# Recognizing an acidic loop on a Pseudoalteromonas carrier domain

A surface rich in carboxylates poses a chemical problem: a binder that covers them must replace the water they lose with suitably placed polar partners. On this carrier domain-containing protein from Pseudoalteromonas, glutamates and aspartates lie along loops and short helical stretches, among an arginine, small nonpolar residues and exposed backbone. The binder is an antibody Fv. All structures and binding effects described here are computed predictions and have not been measured in a laboratory.

Target sequence: MNSAELKSFFSDFLEQRGVEVAEGDIEQYNFVEEGALDSFELLSMILQIESQFGVKVTPSELMDESNAQLGALINTILAK

Starting design: VH: QVQLVQSGAEVKKPGASVKVSCKASGYTDNNYFMHWVRQAPGQGLEWMGRIGVGSGETKYAPRLQDRVTMTRDTSTSTVYMELSSLRSEDTAVYYCASFKYPLFYWGQGTTVTVSS VL: DVVMTQSPLSLPVTLGQPASISCKSSQSLLNNDGNINLNWFQQRPGQSPRRLIYQISRRDPGVPDRFSGSGSGTDFTLKISRVEAEDVGVYYCLQGRNKLYLFGQGTRLEIK

Predicted structure:
Amino acid sequence: MNSAELKSFFSDFLEQRGVEVAEGDIEQYNFVEEGALDSFELLSMILQIESQFGVKVTPSELMDESNAQLGALINTILAK
Amino acid sequence: QVQLVQSGAEVKKPGASVKVSCKASGYTDNNYFMHWVRQAPGQGLEWMGRIGVGSGETKYAPRLQDRVTMTRDTSTSTVYMELSSLRSEDTAVYYCASFKYPLFYWGQGTTVTVSS
Amino acid sequence: DVVMTQSPLSLPVTLGQPASISCKSSQSLLNNDGNINLNWFQQRPGQSPRRLIYQISRRDPGVPDRFSGSGSGTDFTLKISRVEAEDVGVYYCLQGRNKLYLFGQGTRLEIK
Repeated sequence: MNSAELKSFFSDFLEQRGVEVAEGDIEQYNFVEEGALDSFELLSMILQIESQFGVKVTPSELMDESNAQLGALINTILAK
Repeated sequence: QVQLVQSGAEVKKPGASVKVSCKASGYTDNNYFMHWVRQAPGQGLEWMGRIGVGSGETKYAPRLQDRVTMTRDTSTSTVYMELSSLRSEDTAVYYCASFKYPLFYWGQGTTVTVSS
Repeated sequence: DVVMTQSPLSLPVTLGQPASISCKSSQSLLNNDGNINLNWFQQRPGQSPRRLIYQISRRDPGVPDRFSGSGSGTDFTLKISRVEAEDVGVYYCLQGRNKLYLFGQGTRLEIK
């Protein structure tokens, strides 16, 4: 599991929900401020991360303001 | 404000190629996708493919993948769609459309006429 | 191959009355988490298309709330609660899956 795989995952996840984010924007994408994902979709996101990468992201980690940008969340996942 | 301005109308013979341009203004970076969609006279919309303007990554509709090529020039903020081996059924209005969440922006359309 | 089929192909409606447009997929559009990238576009006469709805039911900014989308699995519906004169045009569903996109054939809405 590496940064490129996680960026691809987030790009695909967002696109499946009709939200296109260019790969150059993935790290800077702020899923809290953008508001495109509701609470059910955010839970689905962490469940898919656990399923595909074997990494548990807690809801409190997801709601931590320091992880609101996907680049920061990616680093949090990679550090596990 | 984002604007997409396409190149002018083209008249081509069967077997030729056409290259349509789409110049974007109003974006502050190249981190977006440009889609191409065409519409034959009296017909519906057909998605042709997309290109990541920054990455150059392309994905083409399977029906067209052998004939379509999309490229970009980041220094001029311009995307190109080239369709080769033209047939009369390729006569259509060709649209570029960009997406940067939450909005799509559309070009004005370029009419391509393929006739002998 | 997936086929997106719209009905009706032509929809005459009296001003102020509701309209309903169906889009059906020949195969389920569900991804692994149950989500579906299904969109609705409007093309007014002589204009470029405009997206109205994404992810089945979410309106784009500036789209009036008289437009609503619904559906699941293979069956999707765009509703206009009260048709206005500016709603004349052709409506398309657009499916996105695995970075590929496919339009339905369109529904022409006219005022009768």

Numbering is sequential along each chain. Antibody residues are marked HC (heavy chain) or LC (light chain), and unmarked residues belong to the target.

In the starting model, HC His35, HC Arg50 and LC Tyr101 converge on Glu20, while HC Phe33 rests against Glu20 and Ala22. LC CDR1 lies beside Gln16 and Arg17, and LC CDR2 reaches Asp38 and Glu41. Each variant is made from, and compared with, the working design, meaning the best one so far.

## The first CDR loops and their surroundings

HC p.Asn30Thr, in CDR1, is predicted to be neutral. The asparagine has no consistent partner, and threonine only grazes Asp25. Elsewhere, HC Lys100 gains a salt bridge to Glu34, but HC Asp29 approaches the same negative charge and some packing on Arg17, Val19 and Glu20 disappears. These changes may offset one another, and the working design is unchanged.

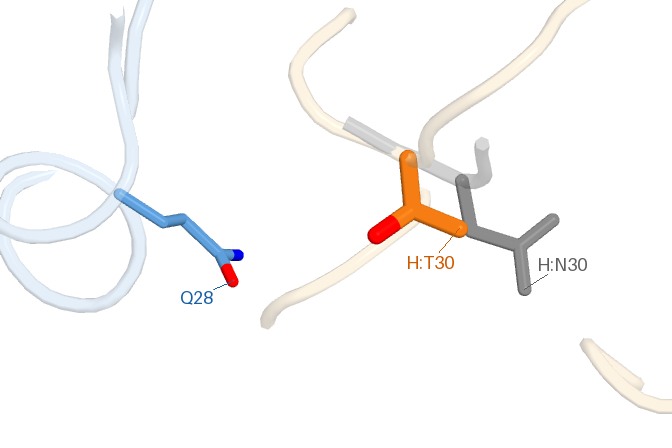
HC p.Asn30Thr near Gln28, with the old binder laid onto the new pose; in the close-ups, the old side chain is gray, the new one orange and the target blue. Dashes in these pictures mark polar contacts in a single prediction; the discussion ignores those that don't recur across predictions.

The pair LC p.Asn31Asp and LC p.Arg58Asn ranks worse. LC Asn31, in CDR1, only brushes Gln16 and Arg17, whereas LC Arg58, in CDR2, forms salt bridges with Asp38 and Glu41 and a hydrogen bond to the Ala36 backbone. The variant cannot be placed reliably, so its contacts are unknown. Removing a cation and adding an anion plausibly suits this acidic target poorly, although the two effects cannot be separated.

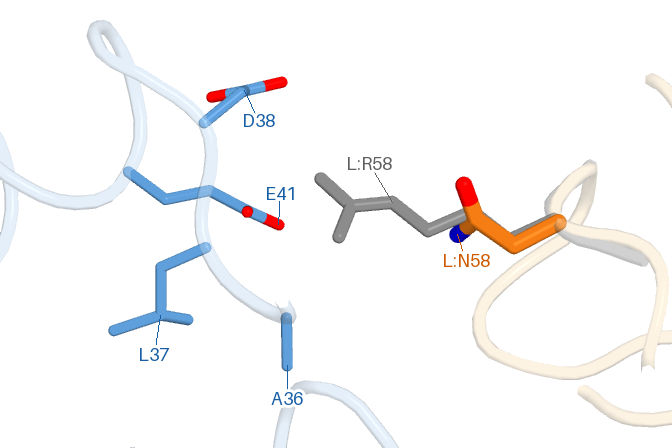
LC p.Arg58Asn with Ala36, Leu37, Asp38 and Glu41, the variant laid onto the earlier design's pose.

LC p.Asn31Gln ranks about level with the working design. The longer amide gives up the faint contact with Gln16 and Arg17 and finds no steady replacement. The pose shifts, with HC Lys100 gaining a salt bridge to Glu34 and HC Arg50 losing one to Glu15, among other exchanges. The substitution is not retained.

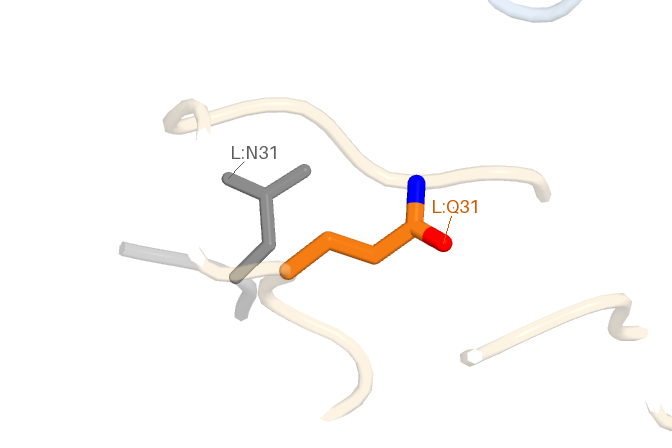
LC p.Asn31Gln, with the old binder laid onto the new pose and no target residue close enough to be drawn.

Combining HC p.Asp29His with LC p.Asn35Asp, one in each CDR1, brings a predicted loss. HC Asp29 sits close to the like charge of Asp25, and LC Asn35 packs against Arg17. On paper, the substitutions relieve a repulsion and offer the arginine a counterion. No dependable pose emerges, however, so contacts cannot explain the result, and the starting sequence remains the working design.

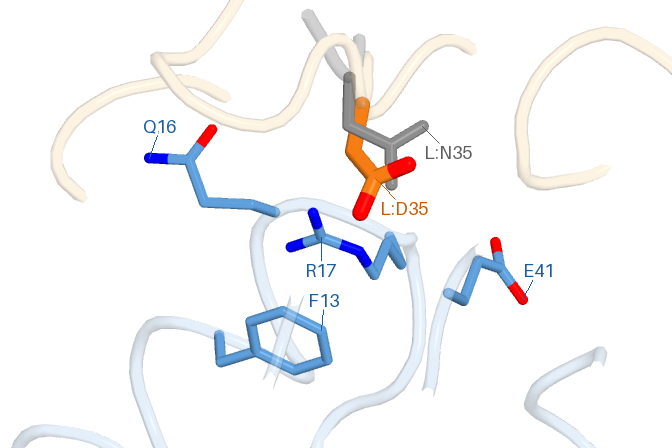
LC p.Asn35Asp with Phe13, Gln16, Arg17 and Glu41, the variant laid onto the earlier design's pose.

LC p.Asn31Pro with LC p.Ile36Leu, both in CDR1, comes out far ahead in the prediction. LC Ile36 scarcely reaches Gln16, but the leucine forms a backbone-to-backbone hydrogen bond with it and packs against Arg17. The proline has no steady target contact. As the pose shifts, LC Asn37 settles against Gly18, while Arg17 loses its salt bridge to LC Asp33 and its packing with LC Asn35. Proline restricts the backbone and leucine lacks isoleucine's β-branch, so either could help the loop present its main chain to the target. Both are carried forward, with the credit undivided.

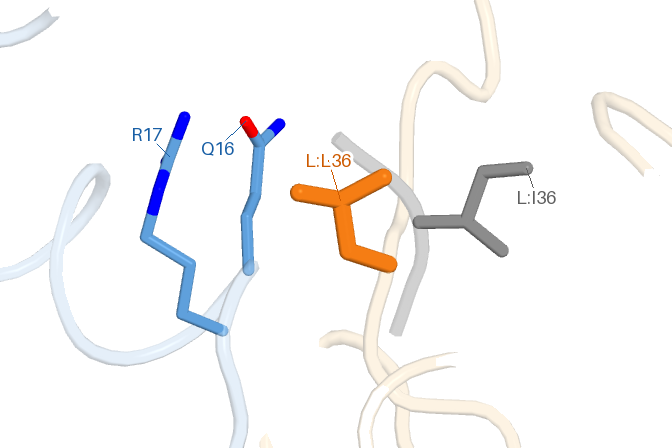
LC p.Ile36Leu beside Gln16 and Arg17.

## The heavy chain around Glu20

HC p.Phe33Asn, in CDR1, is predicted to be deleterious. The phenyl ring lies across Glu20, Val21 and Ala22. Asparagine still touches Glu20 and hydrogen-bonds to its side chain and backbone, but leaves the other two residues. HC Ser55 also gains hydrogen bonds to Asp25. The ring's broad coverage appears to be worth more than these polar contacts, which must compete with water, and phenylalanine stays.

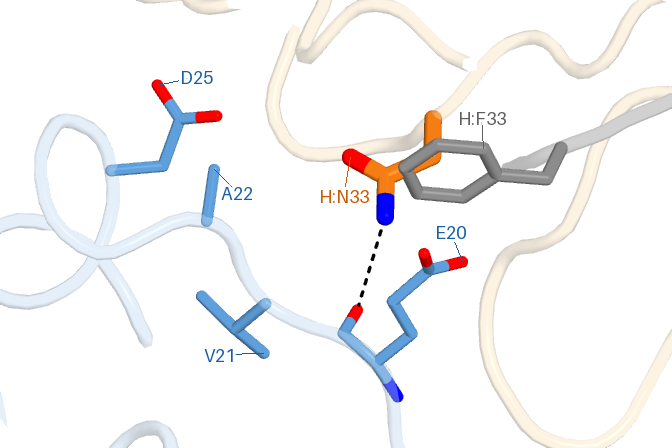
HC p.Phe33Asn with Glu20, Val21, Ala22 and Asp25.

HC p.Phe99Lys, in CDR3, gives a predicted gain. In the working design this phenylalanine makes only glancing contact with Gly18 and Glu20. Lysine packs along Glu20, forms a salt bridge with it and donates a hydrogen bond to the Gly18 backbone. A flexible cation that serves both carboxylate and carbonyl seems to outweigh the accompanying loss of HC Arg50 packing on Glu20 and the approach of HC Asp29 to Glu34. The lysine joins the working design.

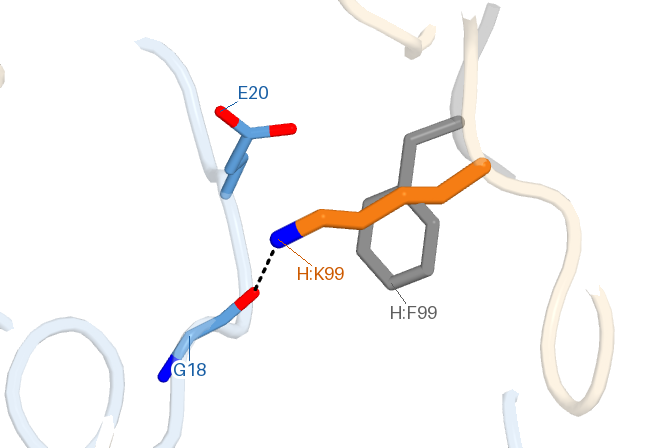
HC p.Phe99Lys with Gly18 and Glu20.

## The light chain around Arg17 and Glu41

With LC p.Gln55Tyr, in CDR2, the design comes out behind in the prediction. Glutamine packs on Arg17 and hydrogen-bonds to both the Arg17 backbone and Glu41. Tyrosine keeps the packing and reaches the Ala36 backbone, but forfeits both original bonds. The rigid ring probably cannot satisfy this spread of acceptors as well, and it is not kept.

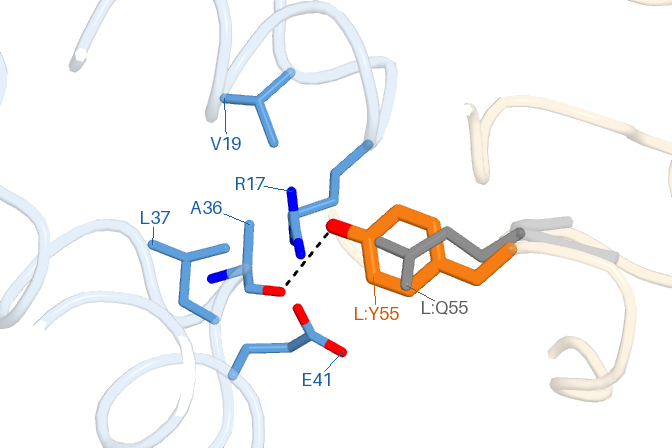
LC p.Gln55Tyr among Arg17, Val19, Ala36, Leu37 and Glu41.

LC p.Leu36Tyr, in CDR1, ranks worse. Tyrosine preserves both the main-chain bond to Gln16 and the packing on Arg17, so the contacts leave the loss unexplained. The larger ring may be harder to accommodate, and leucine remains.

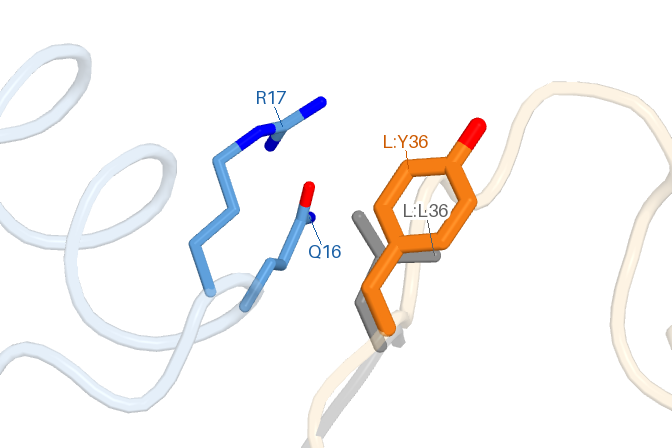
LC p.Leu36Tyr beside Gln16 and Arg17.

Together, LC p.Gln55Arg in CDR2 and LC p.Arg97Ile in CDR3 are predicted to be beneficial. LC Arg55 retains glutamine's packing and backbone bond at Arg17, adds a bond to the Ala36 backbone, and replaces the hydrogen bond to Glu41 with a salt bridge. Its long side chain and guanidinium group are well suited to spanning such acceptors. LC Arg97 only skims Glu15, and isoleucine has no regular partner. The contacts point toward LC Arg55, but this variant alone cannot assign the gain. Both substitutions enter the working design.

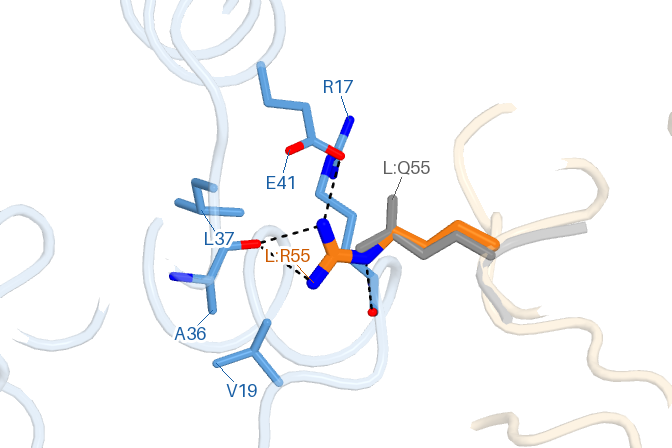
LC p.Gln55Arg among Arg17, Val19, Ala36, Leu37 and Glu41.

## The Gly35 to Glu41 segment and adjoining contacts

HC p.Tyr101Phe in CDR3, paired with LC p.Asn35Ser in CDR1, leaves the prediction essentially unchanged. Phenylalanine packs on Ala36 as tyrosine does and also touches Gly35, suggesting that the hydroxyl is dispensable. Serine loses only the asparagine's marginal contact with Gln16. Neither is adopted.

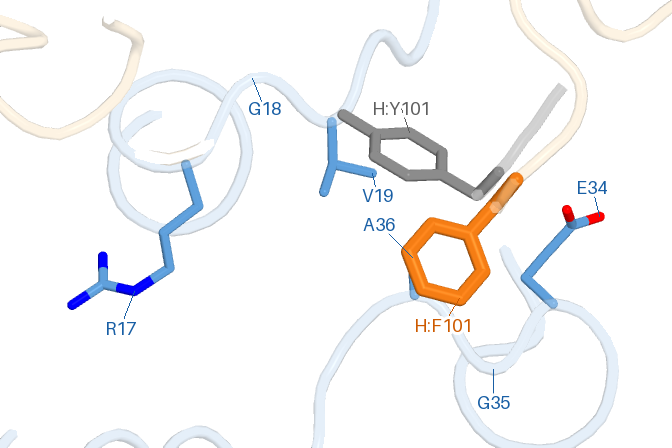
HC p.Tyr101Phe with Arg17, Gly18, Val19, Glu34, Gly35 and Ala36.

LC p.Arg58Lys is neutral in the prediction. Lysine reproduces the salt bridges to Asp38 and Glu41, so a positive charge with enough reach appears sufficient here. This fits the earlier loss with the pair that includes LC p.Arg58Asn, without proving its cause. The working design keeps arginine.

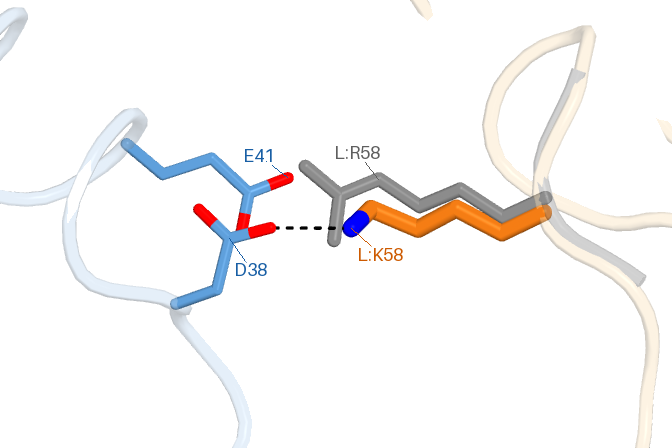
LC p.Arg58Lys facing Asp38 and Glu41.

The reversion LC p.Arg55Gln results in a predicted loss. Glutamine holds on to Arg17, but the Ala36 backbone bond and the Glu41 salt bridge disappear. Because LC Ile97 is still present, this variant isolates a contribution from the arginine, which is retained.

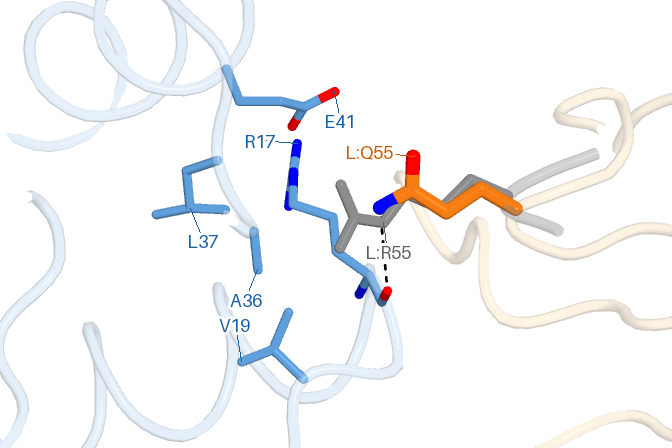
LC p.Arg55Gln among Arg17, Val19, Ala36, Leu37 and Glu41.

LC p.Arg55Leu combined with LC p.Tyr101Pro, in CDR3, ranks far worse. Leucine packs on Arg17 but has no polar group for the backbone carbonyls or Glu41. Proline abandons the tyrosine's light touch on Glu20 and may also distort its loop. Other contacts go too: LC Leu36 with Gln16, LC Asn37 with Gly18, and HC Glu57 with the Glu23 backbone. The result agrees with a need for hydrogen-bond donors at LC position 55, though the proline's share is unknown. The pair is discarded.

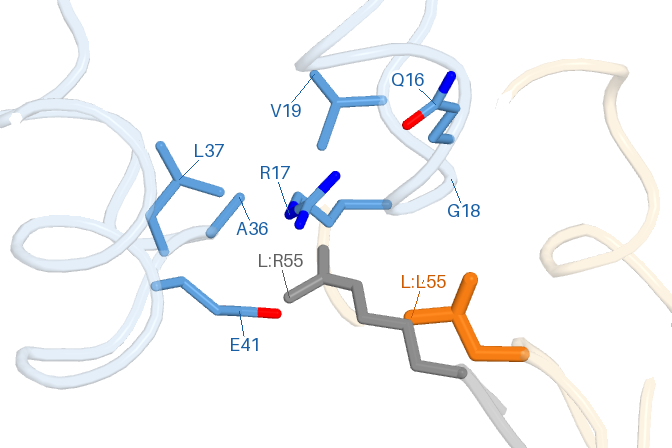
LC p.Arg55Leu with Gln16, Arg17, Gly18, Val19, Ala36, Leu37 and Glu41.

## The CDR3 loops and the Glu15 to Arg17 stretch

HC p.Tyr101Lys with LC p.Asn98Ala, one in each CDR3, comes out behind in the prediction. Lysine trades the ring's packing on Ala36 for a hydrogen bond to the Gly35 backbone, and alanine drops a slight contact with Glu15. Glu15 gains a salt bridge from HC Arg50 and a hydrogen bond from LC Tyr101, while its bond to the LC Lys99 backbone gives way to packing. Meanwhile, HC Lys99 loses its salt bridge to Glu20. That loss or the missing ring could account for the outcome, and neither substitution can be blamed alone. The working design stands.

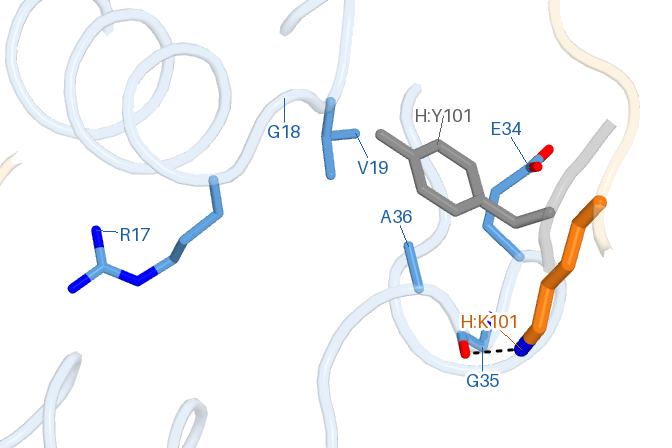
HC p.Tyr101Lys with Arg17, Gly18, Val19, Glu34, Gly35 and Ala36.

LC p.Leu36Asn ranks about the same as the working design. The main-chain bond to Gln16 survives, but packing on Arg17 does not. LC Asn35 now packs on Gln16, HC Arg50 bridges to Glu15, and LC Lys99 exchanges its backbone bond to Glu15 for packing. Leucine stays, yet its hydrophobic contact seems replaceable. The backbone bond cannot be the whole explanation at this position, since tyrosine also keeps it and ranks worse.

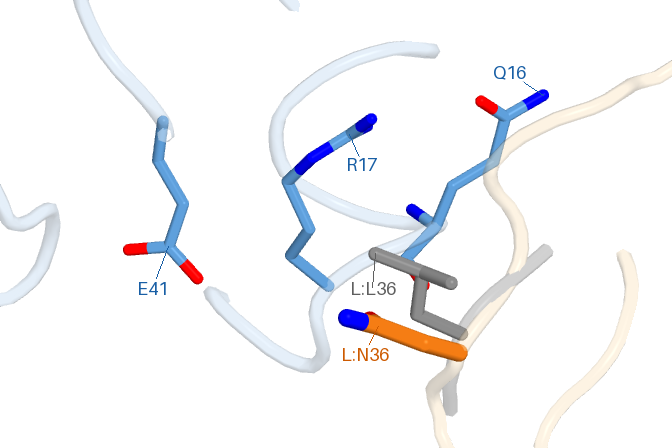
LC p.Leu36Asn with Gln16, Arg17 and Glu41.

## The assembled interface

The best design overall carries HC p.Phe99Lys together with LC p.Asn31Pro, p.Ile36Leu, p.Gln55Arg and p.Arg97Ile. It ranks far better than the starting design, and its interface is predicted with confidence.

Final design: VH: QVQLVQSGAEVKKPGASVKVSCKASGYTDNNYFMHWVRQAPGQGLEWMGRIGVGSGETKYAPRLQDRVTMTRDTSTSTVYMELSSLRSEDTAVYYCASKKYPLFYWGQGTTVTVSS VL: DVVMTQSPLSLPVTLGQPASISCKSSQSLLPNDGNLNLNWFQQRPGQSPRRLIYRISRRDPGVPDRFSGSGSGTDFTLKISRVEAEDVGVYYCLQGINKLYLFGQGTRLEIK

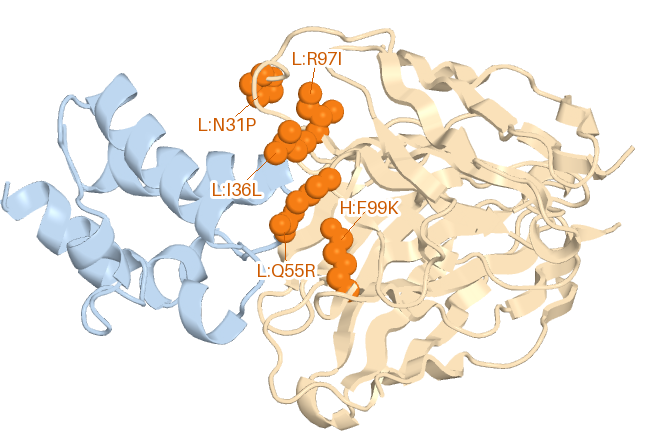
The whole final complex, with the target pale blue, the binder pale orange and side chains that differ from the start shown as orange spheres.

## What the target asks of a binder

The predictions favor long cationic side chains placed where they can meet both a carboxylate and a backbone carbonyl. HC Lys99 does this at Glu20 and Gly18, with HC His35 and HC Arg50 also engaging Glu20. LC Arg55 does it at Glu41 and the backbones of Arg17 and Ala36, outranking glutamine, which in turn outranks tyrosine. At LC position 58, either arginine or lysine serves Asp38 and Glu41.

They also favor an aromatic ring at HC position 33, covering Glu20 to Ala22, and are consistent with tyrosine or phenylalanine at HC position 101, against Ala36. LC CDR1 does best with LC Pro31 and with leucine or asparagine at LC position 36, and in the final model the backbones of LC Leu36 and LC Asn37 bond to that of Gln16.

The changes to avoid, on these predictions, are trading the HC Phe33 ring for a small amide, placing tyrosine at LC position 36, and removing the charge at LC position 55. Acidic substitutions in LC CDR1, proline at LC position 101 and lysine at HC position 101 also warrant caution, although each appears only as part of a pair that ranks worse.